Interviewer: The site on TatB, a preprotein translocase subunit from Companilactobacillus sp., mixes charged, polar and greasy groups across helices, strands and loops. How can a nanobody cover it while replacing the hydrogen bonds lost with water? Here are the sequences, numbered sequentially rather than by an antibody scheme.

Target: MAYDVLLTSTEMGSGDKALTENLMLAFIHTLTERKEKPENLVMYGLGVKLAKKNAESLNDLKALADSGVNVLSCGICTDYYEMGDQIGVGGITTMPEVVDILASDNTLVHP

Starting nanobody: DVQLVESGGGLVQPGGSLRLSCAASESIFKGNTMAWYRQGPGEQRELVAVIRVNGKAKYADSVKGRFTISRDNAKNMVYLLMSNLRPEDTAVYYCNRYGDEPWGQGTQVTVSS

Folding the sequences together gives this model.
């Protein structure tokens, strides 16, 4: 079954930052181990920081991209944070594309 | 400053073929999903095809099997090969960064006997 992943933060859930950041890293790594990969993995807000060249999540996001996952960082967000040249994986997306993905028939996983 | 230039449109008979080209500035093209849209008389602009940075493509149902989108990342070019054209394909075709500003002038495709 086709599904998409939406990451809006560097943290999975609420709680102590050290815990929730480790949960997000574990979530992304676990996606790399699944047989059935997401079609799109979209990051916006603070989530775009997960794709930085120096991010702990970078290698797992690269593994997802190499397996065919469409890894996308919000262009509005990377412009705001002045980090477009610091994105180390995937492509830049636009709000029309984000809305089309979010409104699609794919199951949306938002951790 | 010219950021998007579509070309290759024209008048063609039903069943015919055309190849559209799009030259984009680096700032629009690099790292972005690119798309072709079309707008028929009195209609809203509609998505026809998209092509991701890695070359993967998706198509509107109305054109699947007849149109092929491609990109040349070294030249900042996007293409649309249109085959088996029908009168319903008559429209102004626009190349674009998946629905975002800016838009080009478009190129007219007219399918008529």
């Amino acid at each position: 079954m086709a599904y998409d992943v939406l990451l809006t933060s560097t943290e999975m859930g609420s709680g102590d930052k050290a815990l929730t950041e480790n949960l997000m890293l574990a979530f992304i790594h676990t996606l790399t181990e699944r047989k059935e990969k997401p079609e799109n993995l979209v990051m916006y807000g603070l989530g775009v920081k997960l794709a930085k060249k120096n991010a702990e999540s970078l290698n797992d996001l690269k593994a997802l991209a190499d397996s065919g996952v469409n890894v996308l960082s919000c262009g509005i967000c990377t412009d705001y944070y002045e980090m477009g040249d610091q994105i180390g994986v995937g492509g830049i997306t636009t709000m029309p594309e984000v809305v089309d993905i979010l409104a699609s028939d794919n199951t949306l996983v938002h951790p | 400053d010219v950021q998007l230039v579509e070309s290759g449109g024209g008048l063609v008979q039903p069943g015919g073929s055309l190849r559209l080209s799009c030259a984009a500035s680096e700032s629009i093209f690099k790292g972005n999903t690119m798309a072709w849209y079309r707008q028929g008389p009195g209609e809203q602009r509609e998505l026809v095809a998209v092509i991701r940075v890695n070359g993967k493509a998706k198509y509107a149902d109305s054109v699947k099997g007849r149109f092929t989108i491609s990109r040349d990342n070294a030249k900042n070019m996007v293409y649309l090969l249109m085959s088996n054209l029908r009168p319903e394909d008559t429209a102004v075709y626009y190349c674009n960064r998946y629905g975002d500003e800016p838009w080009g002038q478009g190129t007219q495709v007219t399918v008529s006997s």

Designer: Every structure and binding effect here is a computational prediction, not a measurement. The starting nanobody has no reliable placement on the target.

Interviewer: Then the binder's Y98, in CDR3, has no known partners. What does Y98->R do?

Designer: It is predicted to be damaging. The variant has no dependable pose either, so contacts cannot explain why.

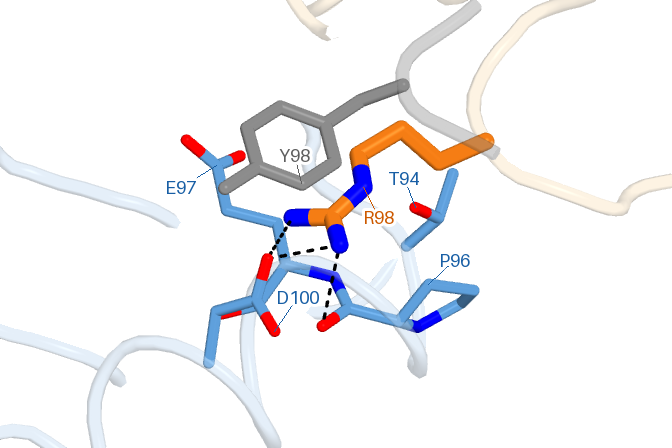
Y98->R near target T94, P96, E97 and D100, with the old side chain gray, the new one orange and target residues blue. Here and below, any dashes link polar atoms that lie close in one sampled model; the text goes by what most predictions agree on, which may be fewer bonds.

Interviewer: And Y98->M, from the same unplaced start?

Designer: Methionine is also predicted to be damaging. Placement stays uncertain, and the working design keeps tyrosine.

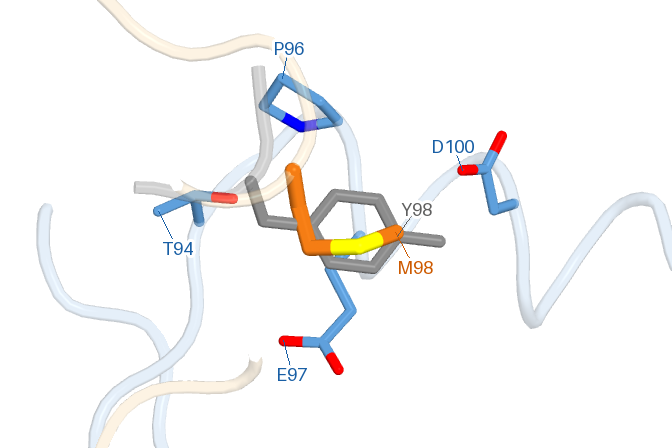
Y98->M near target T94, P96, E97 and D100.

Interviewer: In CDR2, the binder's R52 likewise has no assignable contacts. What about R52->G?

Designer: That is predicted to be advantageous, and it enters the working design. The nanobody now adopts a defined pose, although G52 has no consistent target contact. Removing the long arginine probably lets the surfaces meet.

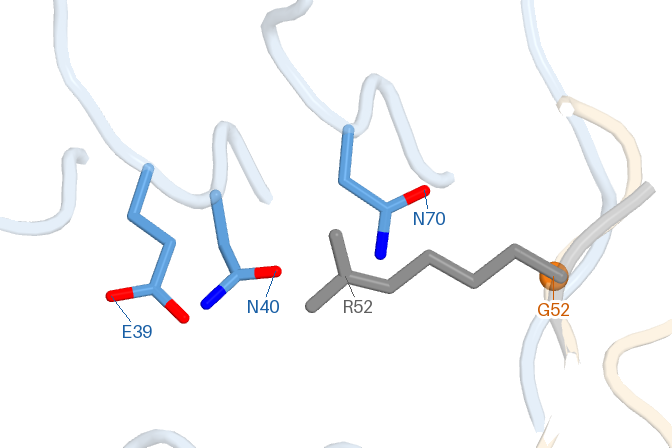
R52->G near target E39, N40 and N70.

Interviewer: In this pose, binder Y98 has a backbone hydrogen bond with target T94, rests against P96, E97 and D100, and hydrogen-bonds to that aspartate. How does Y98->I fare?

Designer: It is predicted to be severely damaging, and the pose becomes unreliable. Isoleucine is hydrophobic, but offers neither a flat ring for this helix nor a hydroxyl for its carboxylate.

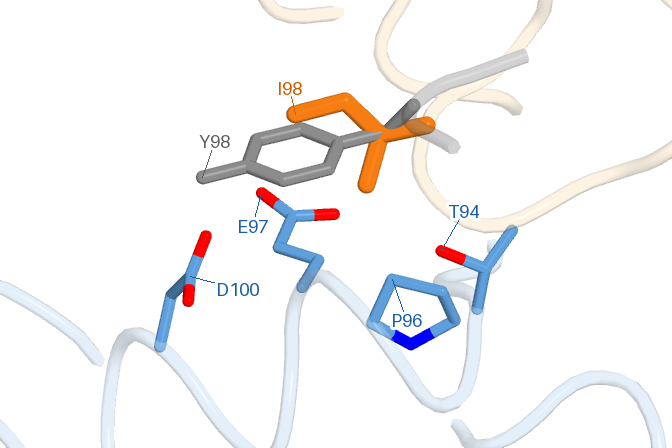
Y98->I overlaid on the earlier pose, with target T94, P96, E97 and D100.

Interviewer: Binder V53, in CDR2, sits against target G91. What happens with V53->R?

Designer: Heavy damage is predicted, with no trustworthy placement left. Target glycine exposes backbone, which plausibly suits a compact nonpolar neighbor better than a long, charged one.

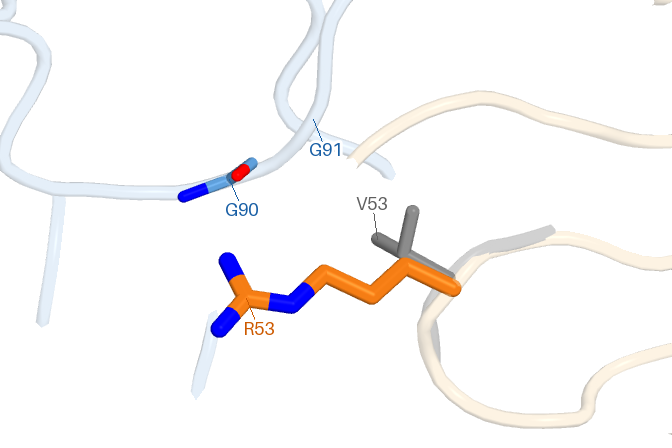
V53->R overlaid on the earlier pose, with target G90 and G91.

Interviewer: Back at binder Y98, lying against the target's P96 helix, what about Y98->G?

Designer: This too is predicted to be very damaging, leaving the pose in doubt. Glycine could still form backbone bonds, so the tyrosine side chain seems to matter.

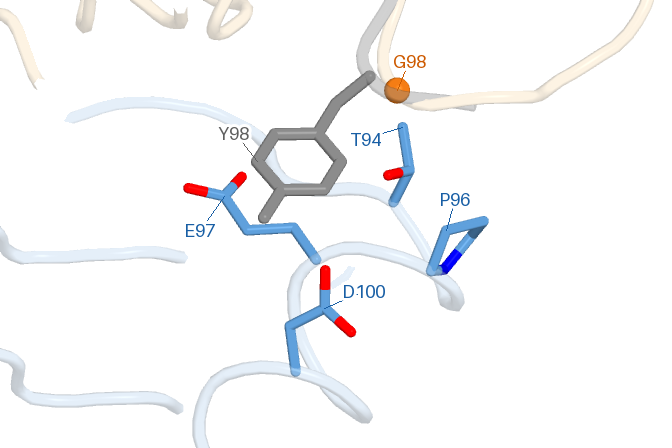
Y98->G overlaid on the earlier pose, with target T94, P96, E97 and D100.

Interviewer: Binder G31, in CDR1, makes a backbone-to-backbone hydrogen bond with target I92. What does G31->L do?

Designer: Leucine is predicted to be advantageous and is carried forward. It retains that bond and packs against I92. Binder N32 now leans on I92 as well, and binder T33 gains a backbone bond to it. The hydrophobic contact likely settles the loop along the target strand.

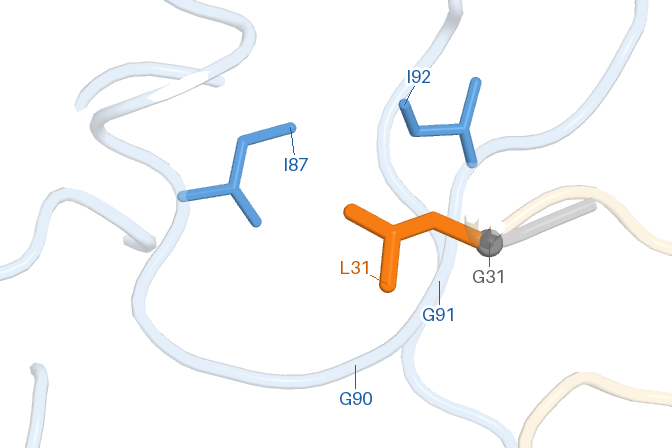
G31->L near target I87, G90, G91 and I92.

Interviewer: With L31 present, binder Y98 still contacts target P96 and E97 and bonds with T94 and D100. How does Y98->I behave here?

Designer: Again it is predicted to be severely damaging, with no credible pose. The added CDR1 contacts apparently cannot compensate for losing the tyrosine.

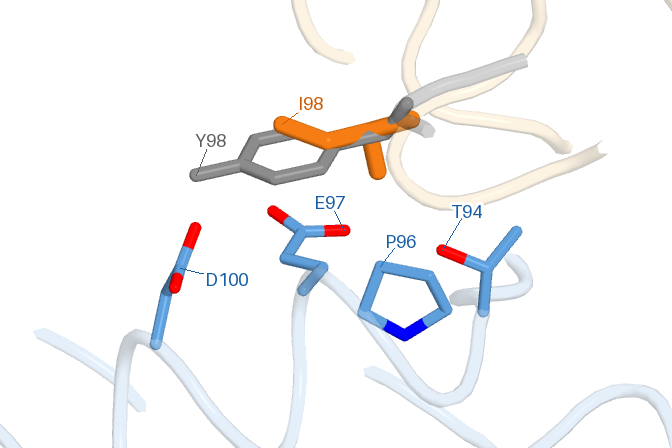
Y98->I overlaid on the earlier L31-containing pose, with target T94, P96, E97 and D100.

Interviewer: Next door, binder G99 only grazes target P96. What about G99->Y?

Designer: The edit is predicted to be highly damaging, and the placement turns uncertain. A ring may not fit there, or CDR3 may need a backbone shape that glycine allows.

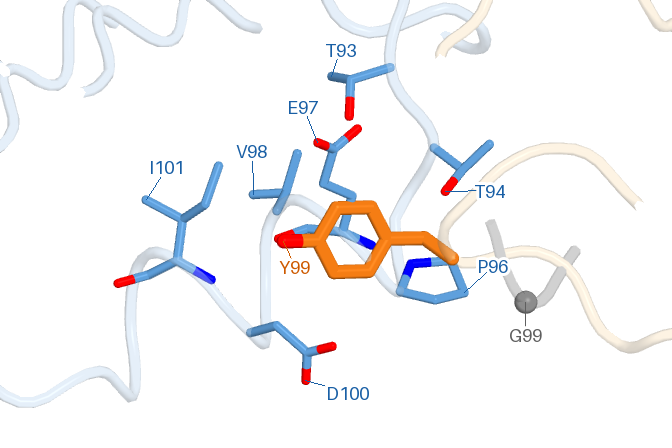
G99->Y overlaid on the earlier pose, with target residues including T94, P96, E97 and D100.

Interviewer: Binder L31 has both side-chain packing and a backbone bond with target I92. What does L31->I change?

Designer: It is predicted to be strongly damaging. Both interactions persist, so the contacts do not explain it. One possibility is that isoleucine's branch beside the backbone strains the loop.

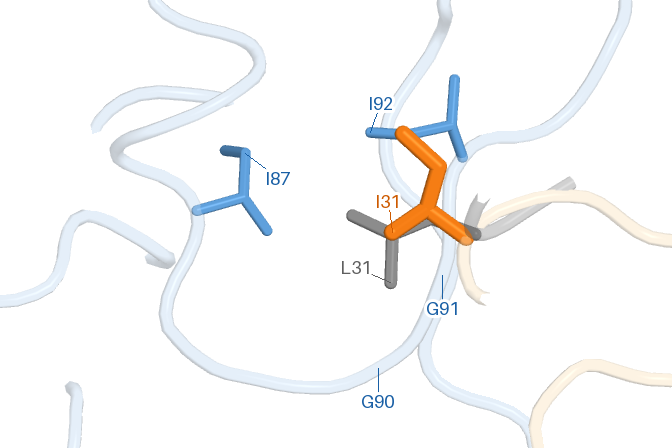
L31->I near target I87, G90, G91 and I92.

Interviewer: And V53->T, where the binder's valine meets target G91?

Designer: Threonine is predicted to be damaging. It merely brushes target G90 and G91. Its shape resembles valine's, but a hydroxyl replaces a methyl, so this spot seems to prefer a nonpolar group.

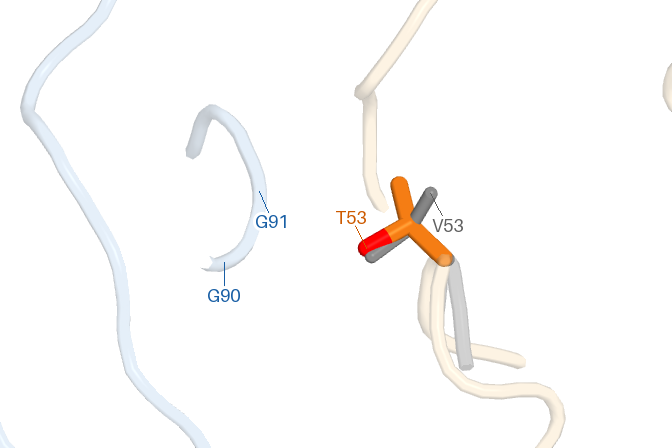
V53->T near target G90 and G91.

Interviewer: Binder K30, in CDR1, makes glancing contact with target I92. How about K30->L?

Designer: That swap is predicted to be damaging. Leucine finds no lasting target contact. The position may face mostly water, which would suit lysine better.

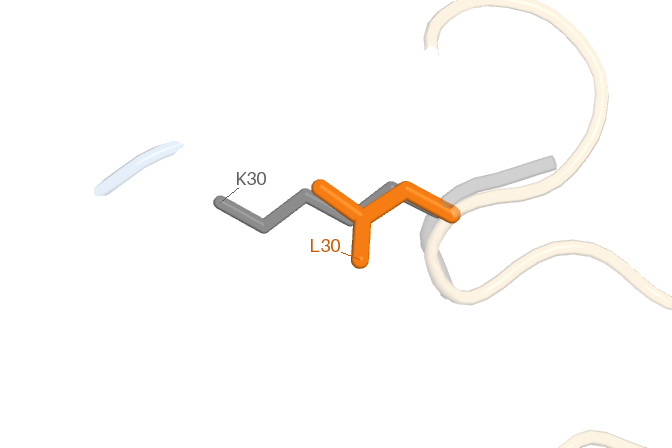
K30->L, with no target residue near enough to draw.

Interviewer: Returning to binder L31 and its contacts with target I92, what of L31->V?

Designer: Valine is predicted to be damaging. It keeps its own contacts, but binder N32 loses its packing against I92 and T33 loses its backbone bond. Like isoleucine, valine branches beside the backbone, which may be what this loop dislikes.

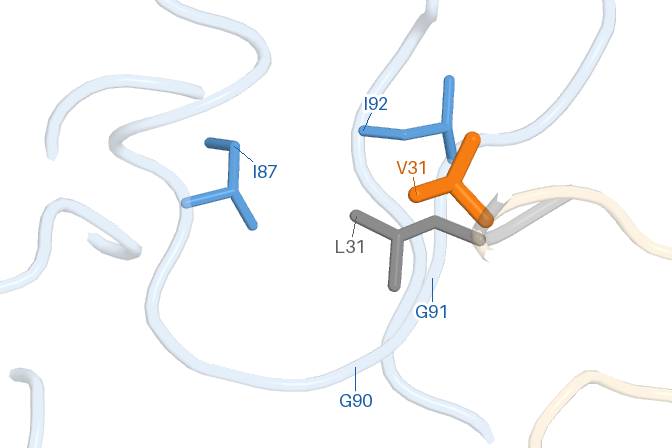
L31->V near target I87, G90, G91 and I92.

Interviewer: In CDR3, binder R97 lies against target T94. What follows from R97->N?

Designer: The prediction is that it is damaging. Asparagine scarcely reaches T94, suggesting that arginine's length supplies the packing.

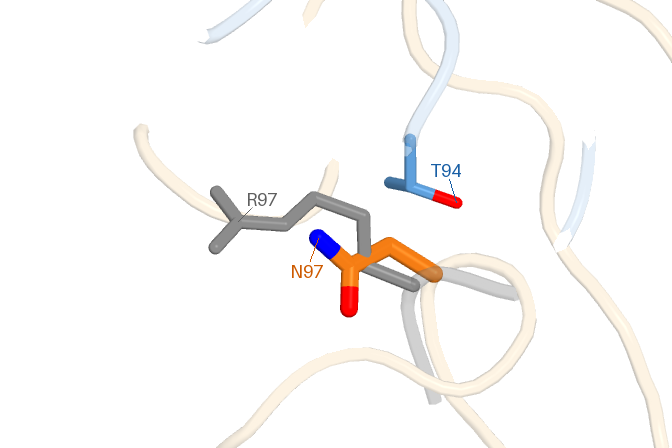
R97->N near target T94.

Interviewer: Binder K56, in CDR2, just skims target G68. What does K56->Y do?

Designer: It is predicted to be highly advantageous, and joins the working design. Tyrosine hydrogen-bonds to target E39 and packs against E39 and N70. The ring probably covers surface that flexible lysine left open, while the hydroxyl partners the carboxylate.

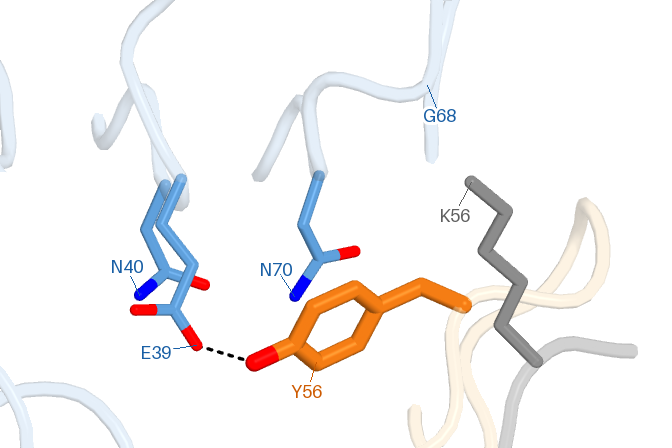
K56->Y near target E39, N40, G68 and N70.

Interviewer: Binder G52 now lightly touches target N70. What about G52->Y?

Designer: This is predicted to be very damaging. Y52 hydrogen-bonds to target N70 and E97 and packs against both, plus L72. However, binder Y56 loses its contacts with E39 and N70. As with arginine, bulk at 52 seems to obstruct a better fit nearby.

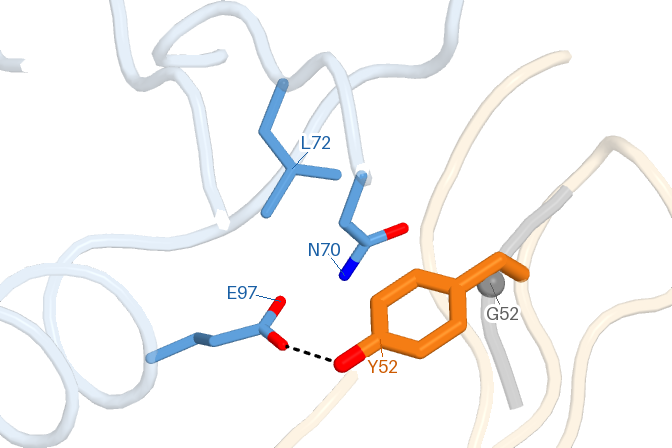
G52->Y near target N70, L72 and E97.

Interviewer: Which design comes out best overall?

Designer: The one carrying G31->L/R52->G/K56->Y. It is predicted to bind far better than the start, with a confidently modelled interface.

Its sequence: DVQLVESGGGLVQPGGSLRLSCAASESIFKLNTMAWYRQGPGEQRELVAVIGVNGYAKYADSVKGRFTISRDNAKNMVYLLMSNLRPEDTAVYYCNRYGDEPWGQGTQVTVSS

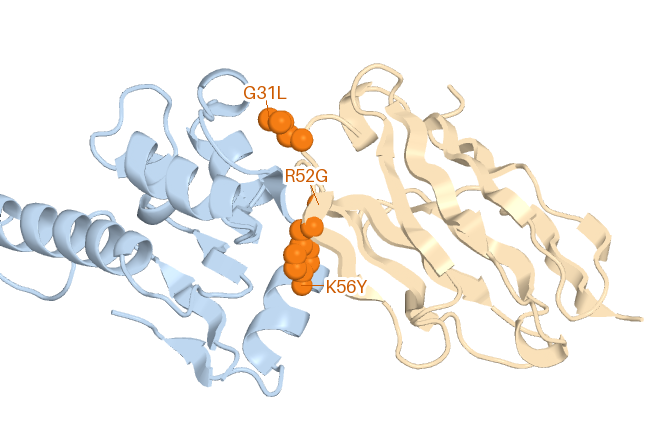
The final complex, with the target pale blue, the binder pale orange and side chains that differ from the start as orange spheres.

Interviewer: What does this target want from a binder?

Designer: The predictions favor a CDR1 that runs along target I92, with backbone bonds from binder L31 and T33 and packing from L31 and N32. T33 also bonds to target E97. In CDR2, they favor glycine at 52, compact nonpolar valine at 53 against target G91, and tyrosine at 56 over target E39 and N70, with binder K58 forming a salt bridge to E39. In CDR3, the binder's long R97 and its D100 pack against target T94, while Y98 supplies a ring for the helix and a hydrogen bond to the target's D100.

They disfavor replacing Y98, adding bulk at binder positions 52 or 99, branching beside the backbone at 31, polar or charged groups at 53, a shorter side chain at 97, and leucine at 30. Each new contact has to be weighed against what it costs its neighbors.